# Substitutions in a nanobody against a bacterial CoA-binding domain-containing protein

The target is a bacterial CoA-binding domain-containing protein: MAESQDYEPMLEMQVVAVVGCSPDPAKPSCRVASYLMEAGYRVIPVNPKFEEILGERCYPDLRAIPEPVEVVDIFRKADQVLGVVQEAIAIKAKGVWIQDGIQAPEAARLAREHGLKVVVDDCIMRQHLSRFGR

The starting nanobody, numbered sequentially along the chain: EVQLVESGGGLVQPGRSLTLSCAASGFISDNDYMGWYRQAPGKQRELVAAIYGGYTAYIDSVRGRFTISRDNAKNSIYLQMNSLRPEDTALYYCARHNFNVSDFTVTTYWGQGTQVTVSS

Modelled complex:
């Protein structure tokens, strides 16, 4: 059975929650979030440590977000990804994007079983750049 | 040539203010990610504030007290630190972050640091 990656369907969505978003420019999650904002996405940072990131209100978890979320973009340690996917399902997100270098096969399987679009172990910024960037 | 030189540190009493400066030897622009970091004794270096274009970020413990700014004409960034507390005592570093689009990594260039001590 081949695992499909739902790149294009998720890149065509508009509202992206970035879980594990950092205000620290040394962190990839900061650069990816700012890239998505500049590309025209509605980016919602999620990190319990901060009230604001990159000029946007930051929420402690997905359940706290007061608007519909389409893509959940995940920058978390592998052992935390399943919990984030469960929250994404609970808030009825349309897809989860598990970022580059993160191995979470059970979380990816759960998301697919619940009908979410899934990308695993890839960077949303890299995939957006390859299709729409220079 | 990526050289960063911090200045403006010192010993101050709680509740007072300091302004840190960071002079870059090379050209900086609104597209450069730059920031201030601090390292207290026995702790790891942590972000304090960052600036990218017109956007800024702060850790919660300094929000409302510290302000980062940039002057591209002087190739400098600044950190205005108001209402200083003893827990702000640390070696403060300026940093410049270059994003490598080919492998999506960040290379960080650090200054030498300037000491801030808040003590009564």
């Amino acid at each position: 059975m081949a695992e499909s990656q739902d790149y294009e369907p998720m890149l065509e969505m508009q509202v992206v929650a970035v879980v594990g978003c950092s205000p620290d420019p040394a962190k990839p999650s900061c650069r990816v979030a700012s890239y998505l904002m500049e590309a025209g996405y509605r980016v919602i940072p999620v990190n319990p440590k901060f009230e604001e990131i990159l000029g946007e209100r930051c929420y402690p978890d997905l359940r706290a977000i007061p608007e519909p979320v389409e893509v959940v973009d995940i920058f978390r340690k592998a052992d935390q990804v399943l919990g984030v996917v469960q929250e994404a399902i609970a808030i009825k997100a349309k897809g989860v994007w598990i970022q580059d270098g993160i191995q979470a096969p059970e979380a990816a399987r759960l998301a697919r079983e619940h009908g979410l679009k899934v990308v695993v172990d890839d960077c949303i910024m890299r995939q957006h750049l390859s299709r729409f960037g220079r | 040539e990526v050289q960063l030189v911090e200045s403006g540190g010192g010993l101050v009493q709680p509740g007072r203010s300091l302004t840190l400066s960071c002079a870059a030897s090379g050209f900086i622009s609104d597209n450069d990610y730059m920031g201030w970091y601090r390292q207290a004794p026995g702790k790891q270096r942590e972000l304090v504030a960052a600036i990218y274009g017109g956007y800024t970020a702060y850790i919660d413990s300094v929000r409302g007290r510290f302000t980062i700014s940039r002057d591209n004409a002087k190739n400098s960034i600044y950190l205005q630190m108001n209402s200083l507390r003893p827990e702000d005592t640390a070696l403060y570093y300026c940093a410049r972050h270059n994003f490598n689009v080919s492998d999506f990594t960040v290379t960080t260039y650090w200054g030498q640091g300037t000491q801030v001590t808040v003590s009564s």

Every structure and binding outcome here comes from computational prediction, not from measurement.

## 1. Y33Q and V106N

Y33Q with V106N in the binder's CDRs is predicted to disfavor binding. In the starting design, Y33 in CDR1 rests against target P25 and R31 and hydrogen-bonds to S34, while V106 in CDR3 touches target A26. This candidate can't be placed reliably. Losing nonpolar surface is a plausible cause, but the blame can't be split between the substitutions.

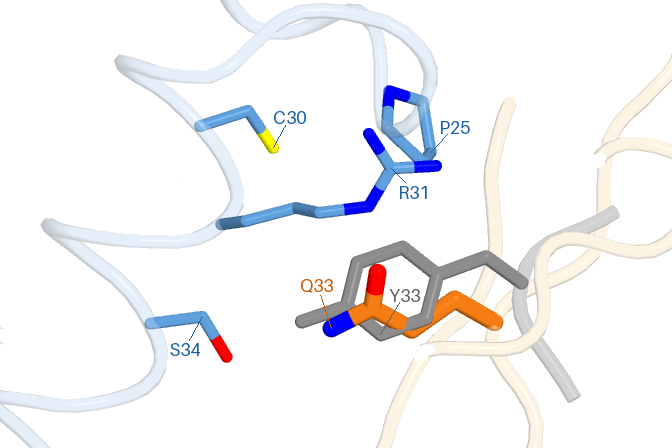
Y33Q, with the old side chain in gray, the new one in orange, and target P25, C30, R31 and S34 in blue. Dashes in these pictures mark polar contacts in a single prediction; the text goes by what most predictions agree on, which may be fewer bonds.

## 2. A57V and F99Q

Next to the running best, still the starting design, the A57V/F99Q variant is predicted to bind far worse. A57 in CDR2 originally touches target P23, and F99 in CDR3 lies against target R31 and M125. No dependable pose emerges. Glutamine may be a poor partner for methionine, though valine could also crowd the proline.

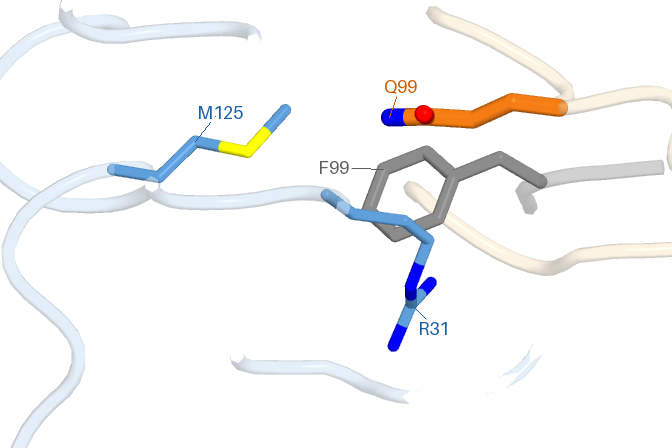
F99Q beside target R31 and M125.

## 3. A50Q

The modelled A50Q complex binds less tightly than the running best. A50 in CDR2 sets its methyl group against target P25. A longer, polar side chain probably fits badly there, although the new pose is too uncertain to show it.

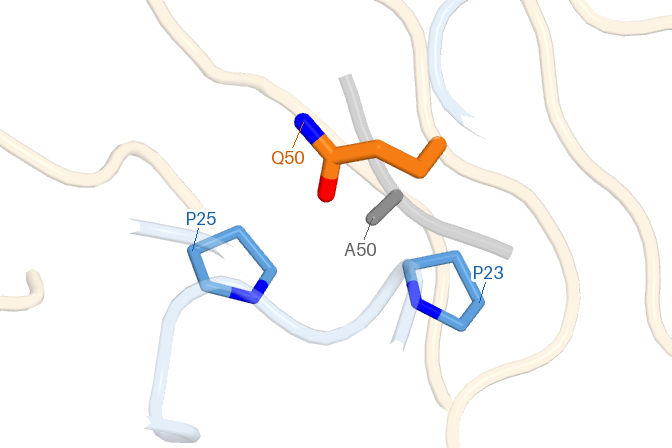
A50Q near target P23 and P25.

## 4. N98E and S102D

N98E with S102D is worth a look, because the pair improves predicted binding. In CDR3, N98 only grazes target R31, and E98 has no lasting contact. S102 has none either, but D102 makes a hydrogen bond involving backbone with target R126.

Elsewhere, binder F99 gains target P28 and V32, and binder F104 leaves target M125 and R126. Acidic residues may suit a loop near two target arginines, but neither substitution is tested alone. Both carry forward.

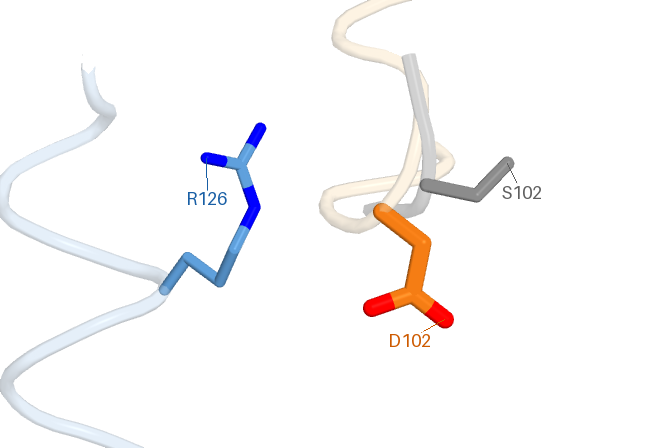
S102D near target R126, with the old binder laid onto the new pose.

## 5. G53K

So here's the deal with the G53K variant: it's expected to bind better. G53 in CDR2 has no stable partner, whereas K53 lies against E38 on a target helix and forms a salt bridge with it. That charge pairing likely outweighs the lost contact between binder V101 and target L129. K53 joins E98 and D102 in the running best.

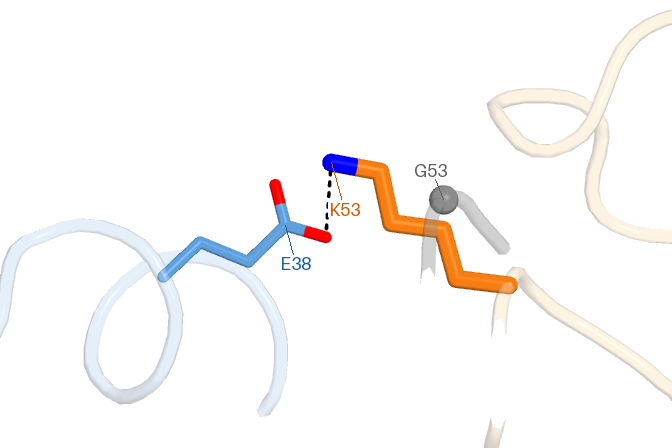
G53K beside target E38.

## 6. Y55M

Let's talk about Y55M. It hurts predicted binding badly. Y55 in CDR2 leans on target L54, while M55 goes to target S34 and M37 instead. Binder T56 gains backbone hydrogen bonds to target L54 and G55, but binder F99 loses target P28 and V32. The ring may help seat the nanobody in a way flexible methionine can't, and Y55 stays.

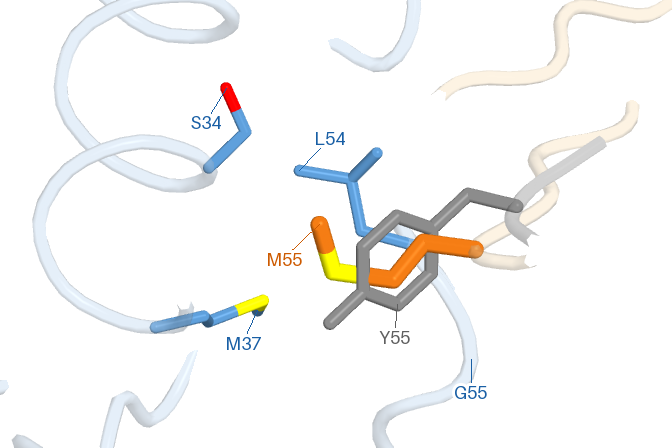
Y55M among target S34, M37, L54 and G55.

## 7. D102P

D102P in the binder's CDR3 strongly disfavors binding in the model. The backbone hydrogen bond to target R126 disappears, and proline finds no steady replacement. Binder F99 again loses target P28 and V32. Proline restricts the backbone and has no amide hydrogen, so it plausibly bends the loop out of a useful shape.

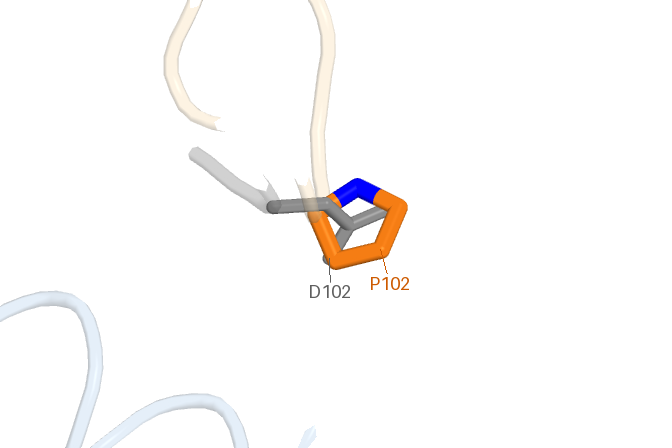
D102P, with the old binder laid onto the new pose and no target residue close enough to draw.

## 8. F99Y

Next to the running best, the F99Y variant is predicted to bind much worse. Binder F99 sits among target P28, R31, V32 and M125, and adding just a hydroxyl leaves no trustworthy pose. That suggests a snug, mostly nonpolar site, where burying a polar group is costly.

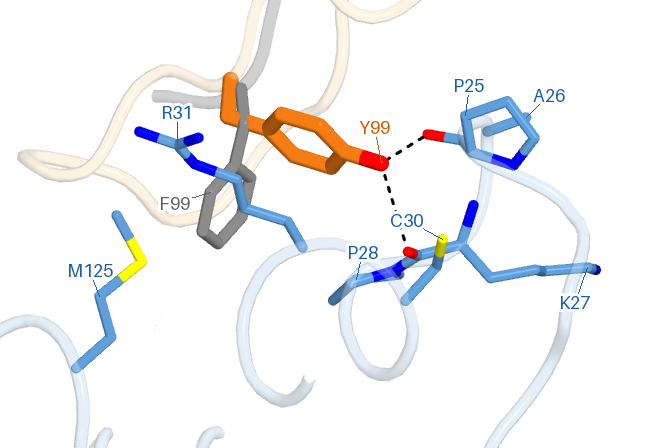
F99Y with nearby target residues, including P28, R31 and M125.

## 9. Y33F and V106L

The computed Y33F/V106L complex binds far less tightly than the running best. Binder F33 keeps tyrosine's contacts with target P25, R31 and S34, but not the hydrogen bond to S34. Binder V106 touches target A26, K27 and P28, whereas the larger L106 meets A26 and R31. The pose shifts, and the missing hydroxyl, the extra bulk or both could be responsible.

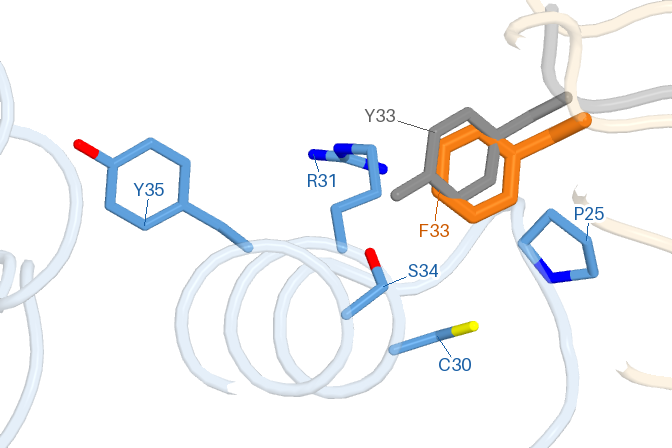
Y33F near target P25, C30, R31, S34 and Y35.

## 10. F99W

F99W is worth a look, because it sharply impairs predicted binding. Binder W99 keeps target P28 and R31, adds A26 and K27, and hydrogen-bonds to the P25 backbone, but gives up V32 and M125. Binder V101 also loses target M125 and R126. The bigger ring apparently can't sit where phenylalanine does, and its new contacts don't compensate.

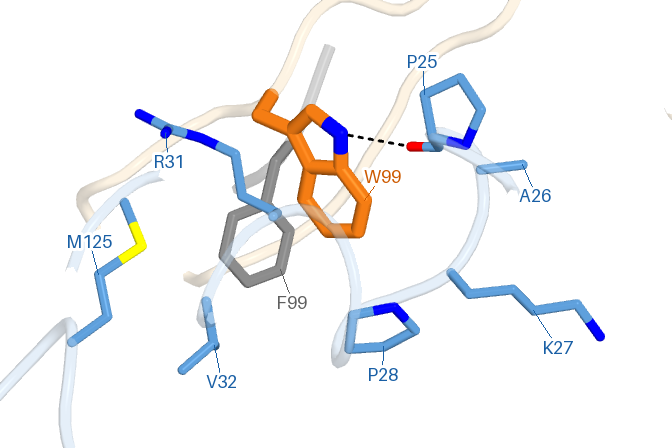
F99W with target residues including P25, P28, R31, V32 and M125.

## 11. Y33R

Here's the deal with Y33R: it's expected to bind far worse. Binder R33 keeps the hydrogen bond to target S34 and adds a salt bridge to target E38. However, it loses tyrosine's contact with target P25 and puts a positive charge beside target R31. Repulsion and lost ring packing probably cost more than the salt bridge returns.

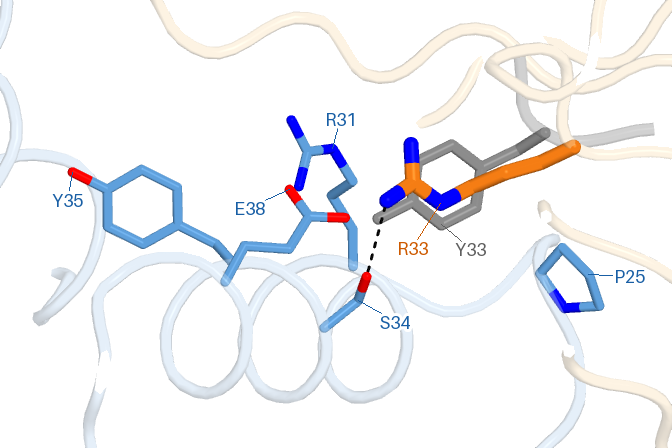
Y33R among target P25, R31, S34, Y35 and E38.

## 12. H97W and F99D

Let's talk about H97W with F99D. Together they hurt predicted binding severely. H97 in CDR3 normally touches target P25 and A26 and has a backbone hydrogen bond with target R31. This candidate has no reliable pose. Tryptophan may be too large, and aspartate brings charge to F99's largely nonpolar site, but their effects can't be separated.

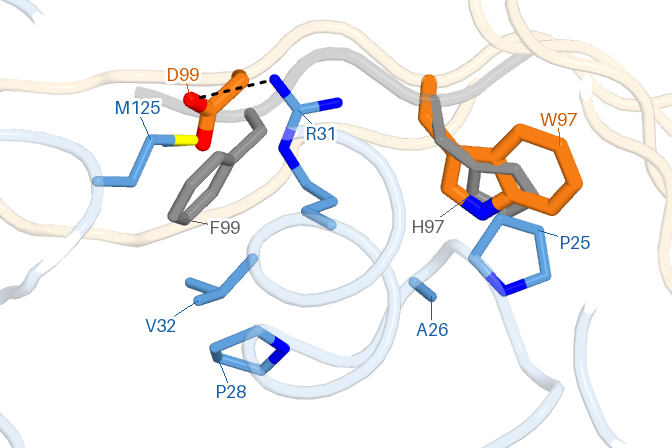
H97W and F99D near target P25, A26, P28, R31, V32 and M125.

## 13. F104G

F104G in the binder's CDR3 is predicted to favor binding strongly. F104 contacts target P28, F75, Q99, D100 and C123, while G104 only brushes target P28, D100 and R126. Meanwhile, binder Y52 leaves target E38, settles against P25 and C30, and hydrogen-bonds to the P23 backbone.

The local contacts don't explain the gain. Removing the ring, or freeing the backbone, may let the rest of the nanobody seat better. G104 carries forward.

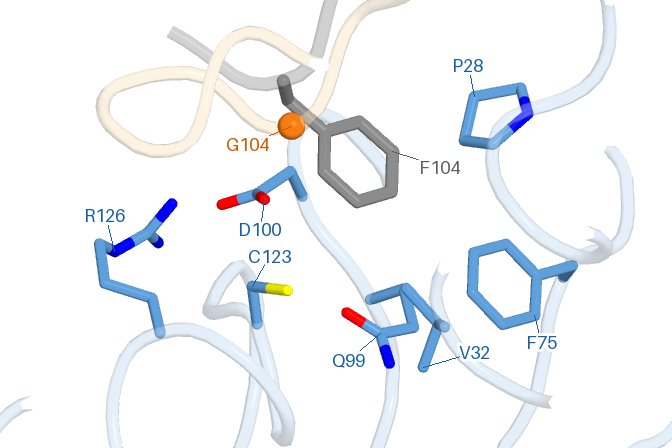
F104G with target residues including P28, F75, Q99, D100, C123 and R126.

## 14. F99K and G104A

Next to the new running best, the F99K/G104A variant is modelled to bind far worse. Binder K99 retains only target R31, losing P28, V32 and M125, and binder A104 also moves against that arginine. The pose shifts, and binder Y52 loses its bond to target P23. Lysine in a nonpolar site is a likely problem, but alanine may contribute too.

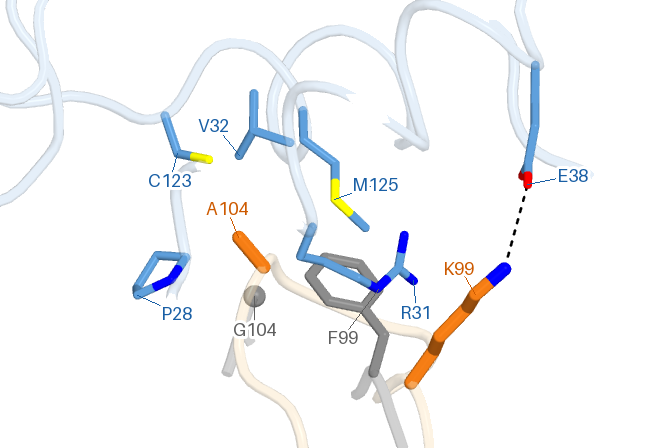
F99K and G104A near target P28, R31, V32 and M125, with the old binder laid onto the new pose.

## 15. H97Y

The predicted H97Y complex binds much less tightly than the running best. Binder Y97 still touches target P25 and A26 but lacks the backbone hydrogen bond to target R31. Binder Y52 abandons target P23, P25 and C30 and returns to E38. The longer side chain may disturb the fit across both CDRs, and H97 stays.

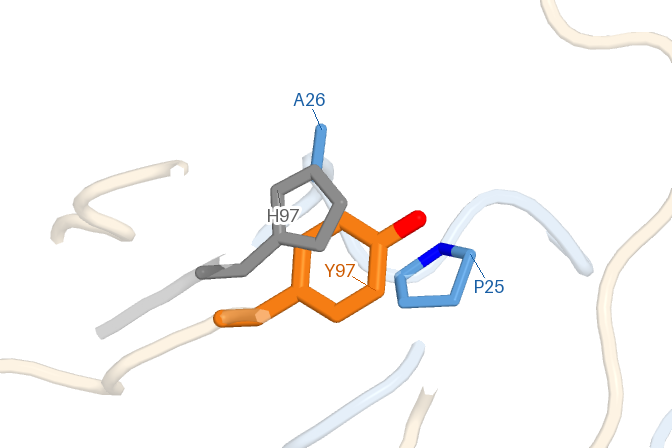
H97Y beside target P25 and A26.

## What this target wants from a binder

The best design overall carries G53K, N98E, S102D and F104G, and has a confidently modelled interface with far better predicted binding than the start: EVQLVESGGGLVQPGRSLTLSCAASGFISDNDYMGWYRQAPGKQRELVAAIYKGYTAYIDSVRGRFTISRDNAKNSIYLQMNSLRPEDTALYYCARHEFNVDDGTVTTYWGQGTQVTVSS

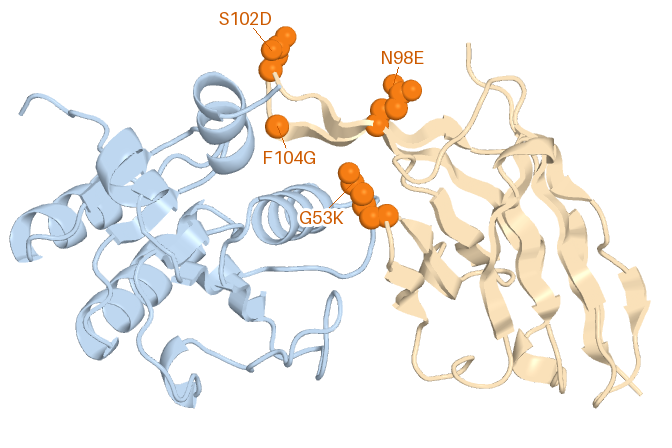
The whole final complex, with the target in pale blue, the binder in pale orange and the side chains that differ from the start as orange spheres.

The predictions favor close coverage of the target's P23–K27 loop and the helix after it. On the binder, that means tyrosine at 33 for ring packing and a hydrogen bond, a small alanine at 50, and histidine at 97. Framework Y37 and L47 meet target D24, binder Y52 and Y55 lie against target L54, and binder V106 covers target A26 and P28.

In CDR3, they favor phenylalanine at 99, between target P28, R31, V32 and M125, with binder V101 and D102 making backbone hydrogen bonds to target R126. They also prefer the acidic E98/D102 pair and glycine at 104. Lysine at binder position 53 helps when introduced, though its salt bridge isn't among the final design's contacts.

The models argue against polar or larger side chains at binder position 99, extra bulk at 50, 97 or 104, arginine at 33, methionine at 55 and proline at 102. They repeatedly disfavor new contacts that come at the expense of F99's fit.